# Side-chain changes in a minibinder against Tse2

The target is a Tse2 ADP-ribosyltransferase toxin domain-containing protein from Pseudomonadota, and the sequence shown may cover just one domain. Its binding site spans strands and loops, mixing hydrophobic patches with many positively charged side chains.

Target sequence: MTATVLKDVLLSKNQIEKYFDGQVPINLWRAMNVKANKEPFEFVEEPYMLSNGRPRPADIKIENVGKEKWVKVKERPRGLSTFDKPGLPKGKNWEYFRIPKGTTLPYGLAIVKDEYNSRFDATHYTIAPAFDMPLWRFKMLLNSLAQDLIKEAV

Starting binder, 73 residues: SALDALEKFIDYFFDNYFDDFINGEGEAGDLAYVLSLLEEFLEANGVSADDYDDLKEKFLDAIDEFIDFFYGR

Co-folded model of the target and the binder:
Amino acid sequence: MTATVLKDVLLSKNQIEKYFDGQVPINLWRAMNVKANKEPFEFVEEPYMLSNGRPRPADIKIENVGKEKWVKVKERPRGLSTFDKPGLPKGKNWEYFRIPKGTTLPYGLAIVKDEYNSRFDATHYTIAPAFDMPLWRFKMLLNSLAQDLIKEAV
Amino acid sequence: SALDALEKFIDYFFDNYFDDFINGEGEAGDLAYVLSLLEEFLEANGVSADDYDDLKEKFLDAIDEFIDFFYGR
């Protein structure tokens, strides 16, 4: 089984213009729910039901390969959500962190431009694994990127 | 119109209750309570009760869209 490479997936879909590596392409904002998380790049590994009965999907595909968990690249990119606009979602339980345009993306991380949403007047960008990798490595790369985050008041 | 009222409630809900809803906090953490707020809002805006079931379904679809948009769908 060969590792899946995100760039190849997007190329095969004629969507390579949505793929960014090396540097963060524009200012992006990561929201952290302070009730659920202590760090801005924490993510949900397993789906669960919210206390109000609505489903909360996992942020990324994880598979066991032997005794080790791996993050897997999927045909629809999965990863951590960011937006090209600060202050989303709104609410008292959110803190917002800016990833400056031009920030170095560690090798193994990519950003994919997703859909514009007219209700929020914002475009979603996904921080995703560039290829299949061990979960611990993906977390290590995110921790490296986190060094460049700027916490912002909203 | 009924859809206009629904859209106003959706915006109001997102601005004021979504945070508590997603965290399961307070009254907004109870879906039944949130749906009762929708009904009260629709009534206050002159919406026929005949439309309530359809509008509740559309509201739940909007909530699913919010979850998908904000959580990496």

Binder helix 1 lies along target R119, the K90 to W94 stretch and N52. Helix 3 meets target F83, F120, R54 and R56. All structures and outcomes here are computed, not measured. Each variant is built on and compared with the baseline, the best design so far, and changes always refer to the binder.

## 1. F14->Y

Binder F14, in helix 1, rests against target K90 and F120. With tyrosine, predicted affinity increases, and this variant becomes the baseline. Y14 keeps both neighbours and adds a hydrogen bond to the K90 backbone. The likely benefit is a polar anchor gained without giving up the ring.

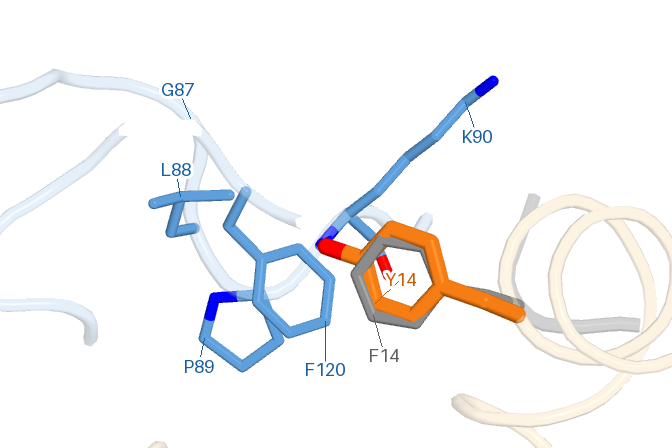
F14->Y beside target K90 and F120, with the old side chain in gray, the new one in orange and target residues in blue. Only one of the repeated predictions is pictured each time, with dashes for its possible hydrogen bonds; some don't hold up in repeat predictions, and the text doesn't count them.

## 2. Y14->F + F66->M

Binder Y14 hydrogen-bonds to target K90, while F66 in helix 3 lies against target R119 and F120. The pair ranks about the same, so the baseline stays.

F14 loses the hydrogen bond but touches target L88, and M66 retains only F120. Target R119 trades its salt bridge with binder D11 for one with E65. Since the first change undoes a gain, methionine may be compensating.

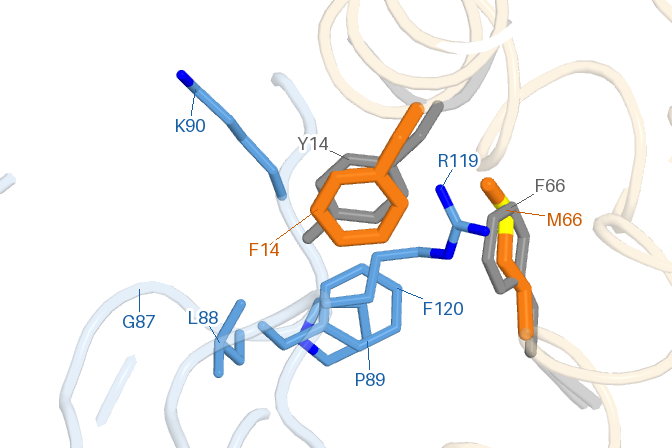
Y14->F + F66->M near target L88, K90, R119 and F120.

## 3. D11->N

In helix 1, D11 forms a salt bridge with target R119. Predicted affinity is essentially unchanged with the neutral amide, and D11 is retained. N11 hardly reaches the arginine. The bridge may be dispensable because binder E7 also pairs with R119, or new hydrogen bonds elsewhere may offset its loss.

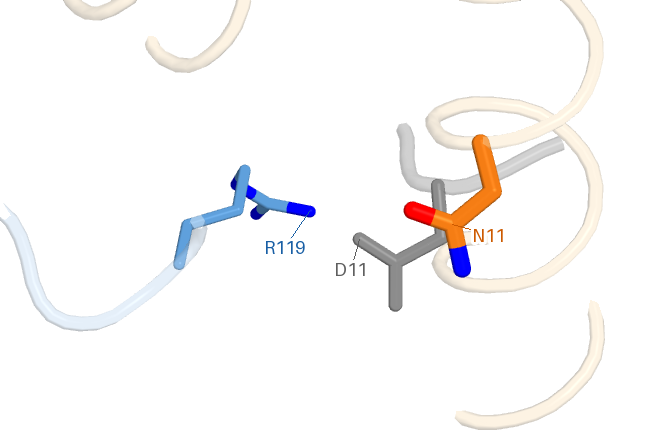
D11->N next to target R119.

## 4. F21->T + G29->N

F21 in helix 1 contacts target N52 and R54, with a backbone hydrogen bond to N52. Binder loop residue G29 only grazes N52. This variant is predicted to bind worse and is set aside.

N29 hydrogen-bonds to target S51, but T21 loses the R54 contact and the backbone bond. Binder D19 and D20 also lose their links to target K92. Removing the ring is a plausible cause, though the changes are not tested separately.

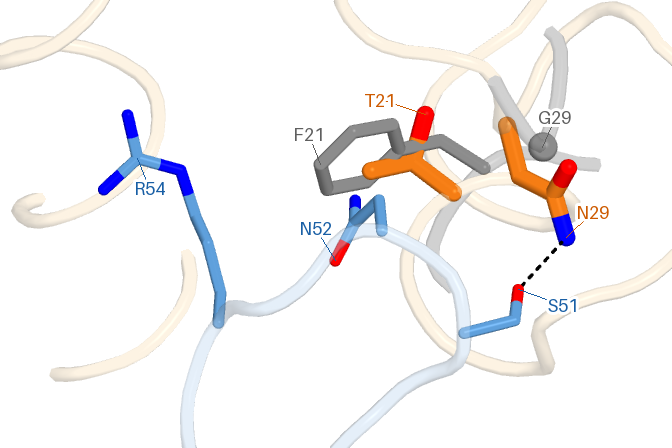
F21->T + G29->N with target S51, N52 and R54.

## 5. E7->D + F66->M

E7 in helix 1 pairs with target R119, and binder F66 leans on both R119 and F120. The combination ranks better, and both changes carry forward.

The shorter D7 preserves the salt bridge, while M66 touches F120 alone. A flexible methionine may fit more comfortably here, which would agree with variant 2, but no new contact explains the gain and neither change can take sole credit.

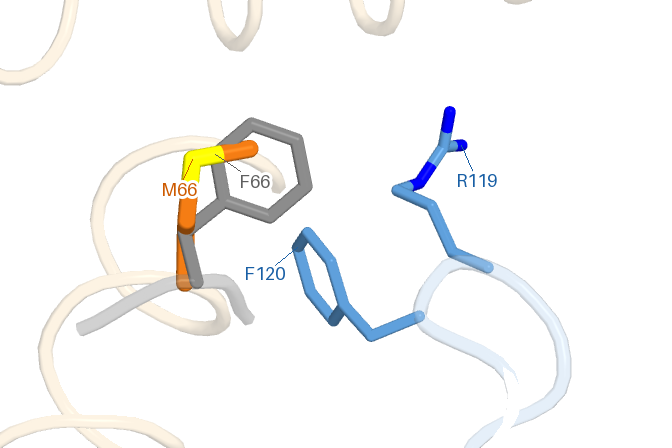
F66->M beside target R119 and F120.

## 6. Y14->E

Binder Y14 sits against target K90 and F120 and bonds to the K90 backbone. Predicted affinity decreases sharply with glutamate, so tyrosine stays. E14 still touches K90 but forms no salt bridge, and both the hydrogen bond and the F120 contact disappear. The position appears to need an aromatic ring more than a charge complementary to lysine.

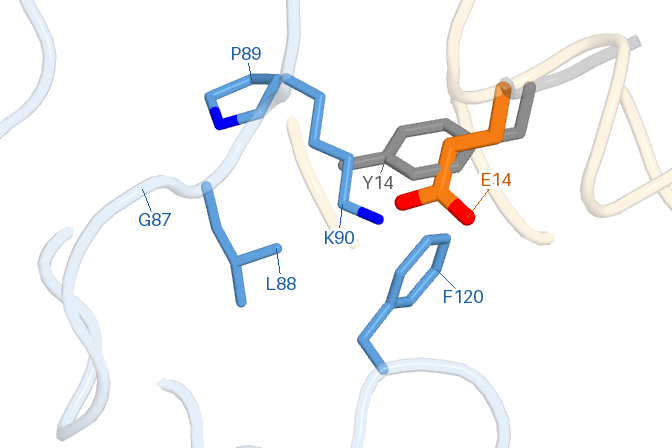
Y14->E among target P89, K90 and F120.

## 7. D19->L

D19 in helix 1 hydrogen-bonds to the backbone of target K92 and N93 and to the N93 and W94 side chains. The leucine variant is a poorer predicted binder and is dropped.

L19 rests on W94, but its hydrocarbon side chain cannot accept hydrogen bonds. Binder D20, F21 and N23 lose polar contacts too, suggesting that aspartate holds this whole stretch in place.

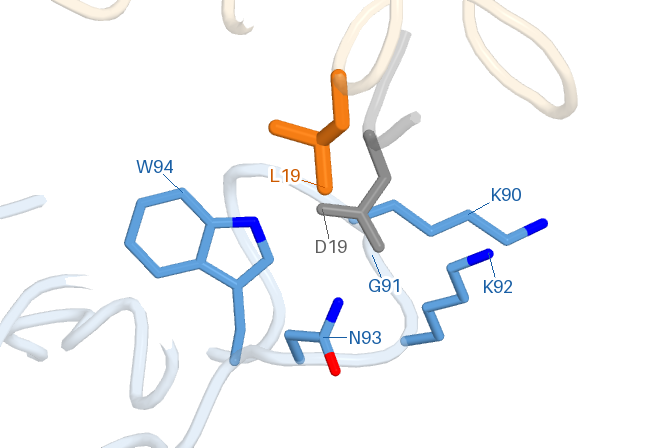
D19->L along target residues K90 to W94.

## 8. Y71->F

Y71, in helix 3, lies against target R56 and W94. Without its hydroxyl, the design is predicted to bind better and becomes the baseline. F71 keeps those contacts and also reaches target P89. The hydroxyl had no evident partner on the target, so removing it may avoid the cost of burying an unsatisfied polar group.

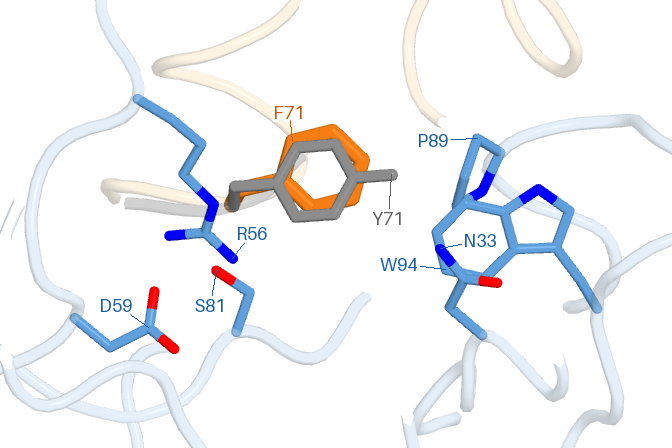
Y71->F near target R56, P89 and W94.

## 9. D68->R + F71->M

In helix 3, D68 only brushes target P57, while F71 contacts target R56, P89 and W94. Predicted affinity increases, and both changes join the baseline.

R68 remains peripheral, and M71 touches only W94. Elsewhere, binder E25 gains a salt bridge to target K92, and binder D64 and I67 settle against target P55 and R56, although the backbone bond from F70 to target S81 is lost. The gain may come from this wider adjustment, which either change could drive.

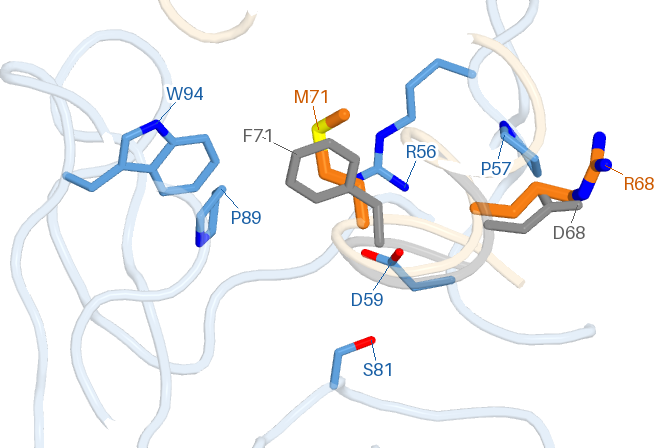
D68->R + F71->M with target R56, P57, P89 and W94.

## 10. E25->W + M71->Y

Binder loop residue E25 forms salt bridges with target K35 and K92 and a hydrogen bond with N93. Binder M71 rests on target W94. The variant ranks far worse, and neither change is kept.

W25 lies against K35 and N93 without those polar links, while Y71 touches W94 and regains target R56. Losing the acid between the lysines probably hurts, but variant 8 suggests that the returning hydroxyl could also contribute.

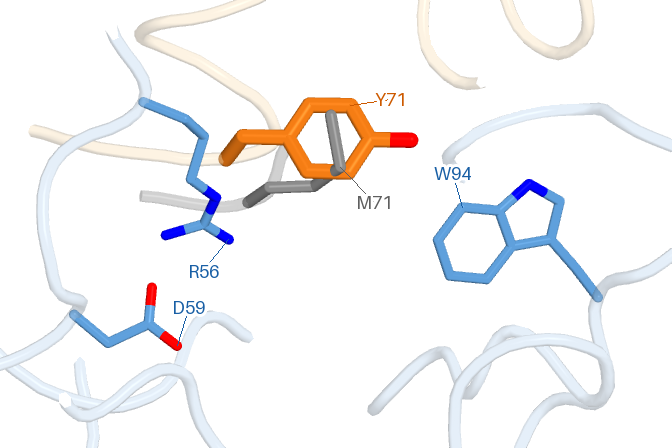
M71->Y beside target R56, D59 and W94.

## 11. F21->Y + N23->I

Late in helix 1, F21 contacts target N52 and R54, and N23 hydrogen-bonds to target N33 while touching K35. Predicted affinity decreases, leaving the baseline in place.

Y21 leaves N52 and moves its backbone bond to R54. I23 touches N33 and K35 but cannot supply the side-chain hydrogen bond. Either loss could explain the result.

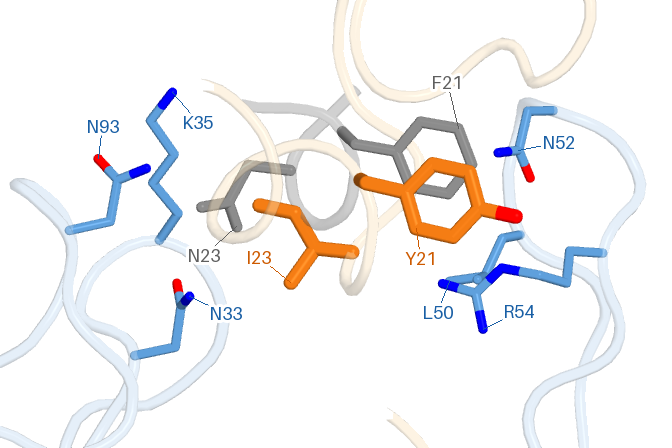
F21->Y + N23->I near target N33, K35, N52 and R54.

## 12. F69->S

F69 in helix 3 nestles among target F83, N117, F120 and H124. Serine makes a much poorer predicted binder, so F69 stays. S69 gains a backbone hydrogen bond to target S81 but gives up all of the ring's packing. Such a small polar residue probably leaves this largely aromatic pocket unfilled.

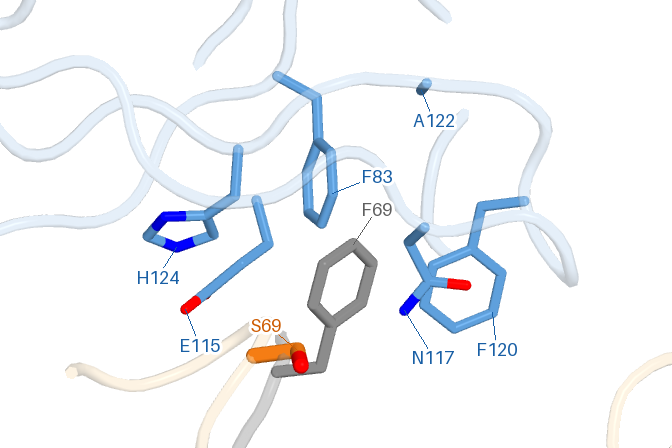
F69->S among target F83, N117, F120 and H124.

## 13. R73->N

The binder's terminal R73 pairs with target D114 and touches H124. Its backbone bonds to target R76, whose positive charge lies near its own. Asparagine ranks about level and is not adopted.

N73 keeps the backbone bond and hydrogen-bonds to target H124 and T126. These bonds and the relief of repulsion may balance the lost salt bridge.

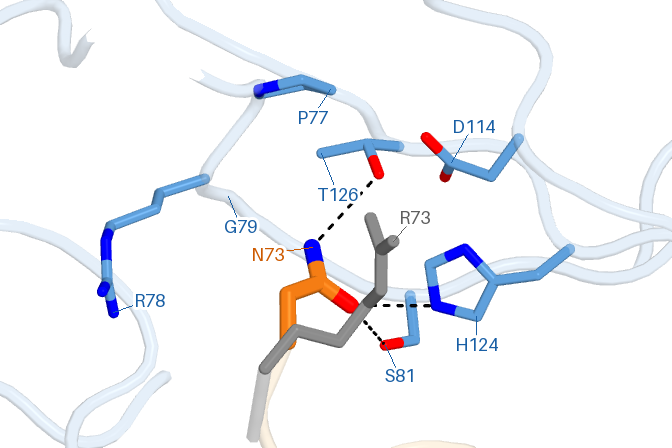
R73->N with target D114, H124 and T126.

## 14. D19->N + I63->L

Binder D19 hydrogen-bonds along target K92 to W94, whereas I63 in helix 3 scarcely meets target R54. This pair is predicted to bind worse and is discarded.

The binder shifts on the target. N19 bonds to W94 and the target K90 backbone, losing K92 and N93, and L63 has no persistent contact. Together with variant 7, this suggests that the loop prefers a carboxylate, though an effect of L63 cannot be excluded.

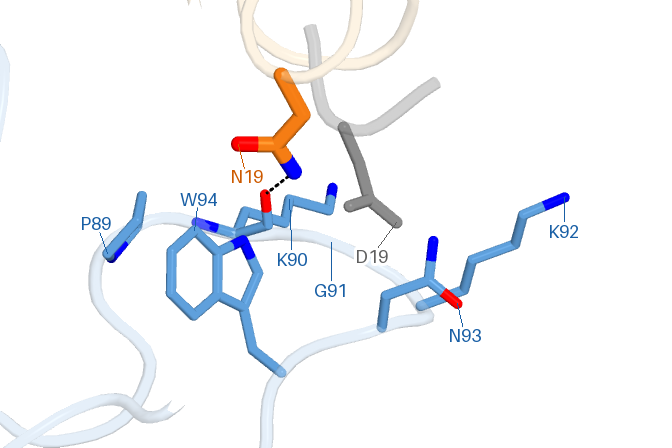
D19->N along target residues P89 to W94.

## 15. D15->I

D15 in helix 1 makes a salt bridge with target K90. Predicted affinity holds roughly steady with isoleucine, and the baseline keeps D15. I15 makes only glancing contact with the lysine. The bridge seems to add little, perhaps because water competes for both charges.

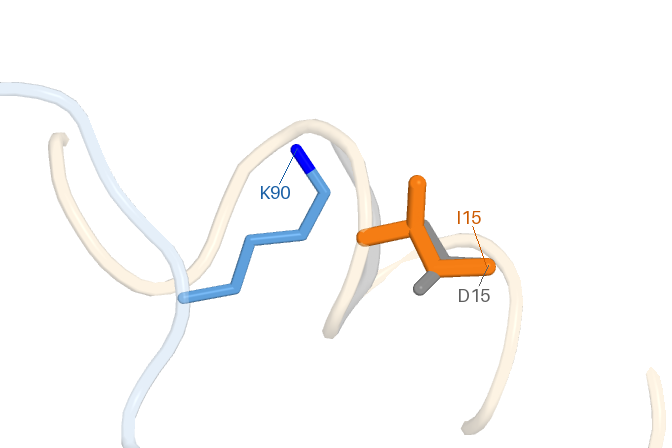
D15->I next to target K90.

## 16. F21->Y + N23->Y

Binder F21 lies against target N52 and R54, while N23 engages target N33 and K35. The double tyrosine variant ranks worse and is not carried forward.

Y21 keeps its backbone bond to N52 but loses the ring's packing. Y23 still bonds to N33 and reaches target W94, while binder Y14 and F18 lose target P89. The Y21 shared with variant 11 may be unfavorable, but both variants also replace N23.

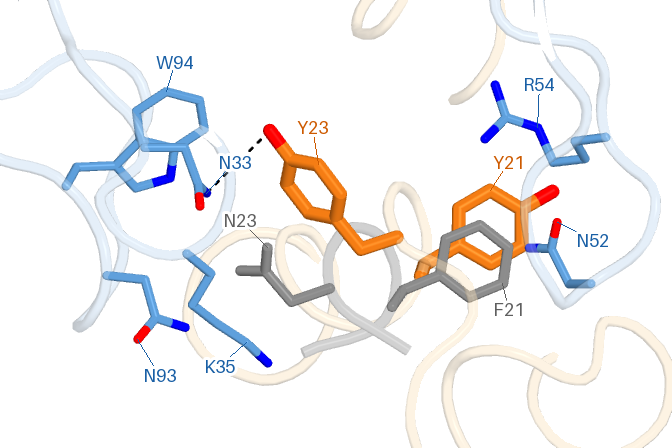
F21->Y + N23->Y near target N33, N52, R54 and W94.

## 17. L60->I

L60 in helix 3 touches target R54. Its isomer is predicted to bind about equally well, so leucine remains. I60 nearly loses R54, while binder M71 picks up target R56. This peripheral position appears to tolerate a small change of shape.

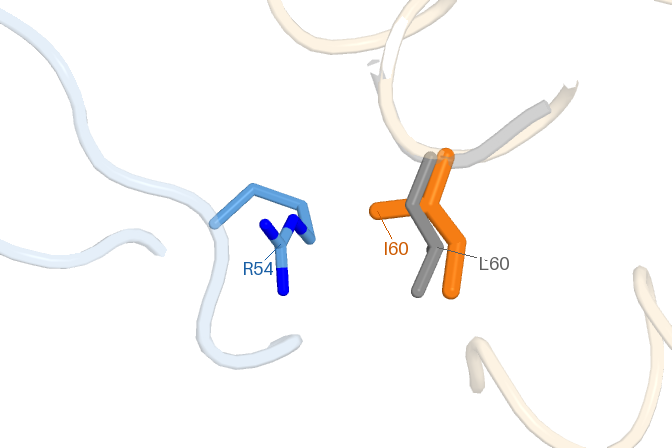
L60->I beside target R54.

## What the predictions favor

The best design is variant 9, which carries E7->D + F14->Y + F66->M + D68->R + Y71->M relative to the start. It ranks far better than the starting binder, and its interface is modelled with confidence.

Final sequence: SALDALDKFIDYFYDNYFDDFINGEGEAGDLAYVLSLLEEFLEANGVSADDYDDLKEKFLDAIDEMIRFFMGR

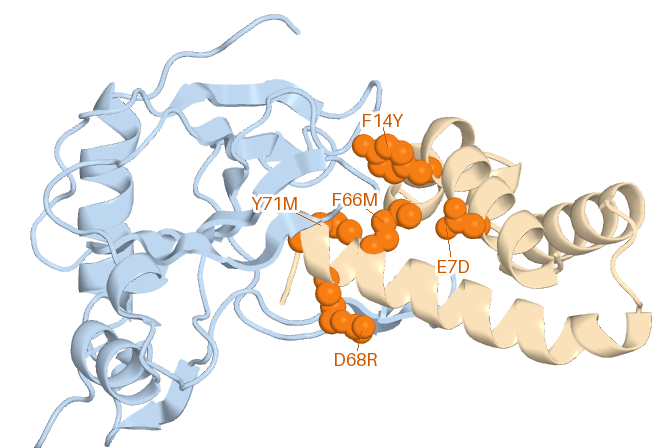
The final complex, with the target in pale blue, the binder in pale orange and side chains that differ from the start as orange spheres.

The predictions favor aromatic anchors at binder positions 14 and 69: tyrosine to lie against target F120 and bond to the K90 backbone, and phenylalanine to fill the pocket by target F83 and H124. Binder F70 packs nearby but is untested. At position 71, beside target W94, they favor a nonpolar side chain over tyrosine. Binder D7, M66, R68 and M71 are supported only as parts of paired changes.

Among polar residues, binder D19 has the clearest support, with its hydrogen bonds to target K92 through W94. Paired changes also argue, less directly, for keeping binder F21, N23 and the acidic E25. Positions 11, 15, 60 and 73 tolerate the substitutions tried, even where a salt bridge is lost.

The changes to avoid are those that replace an aromatic anchor with a small or charged residue, or a well-connected acid with a hydrophobic one. Although the site is rich in positive charge, the predictions favor acids mainly where they join a network of polar contacts.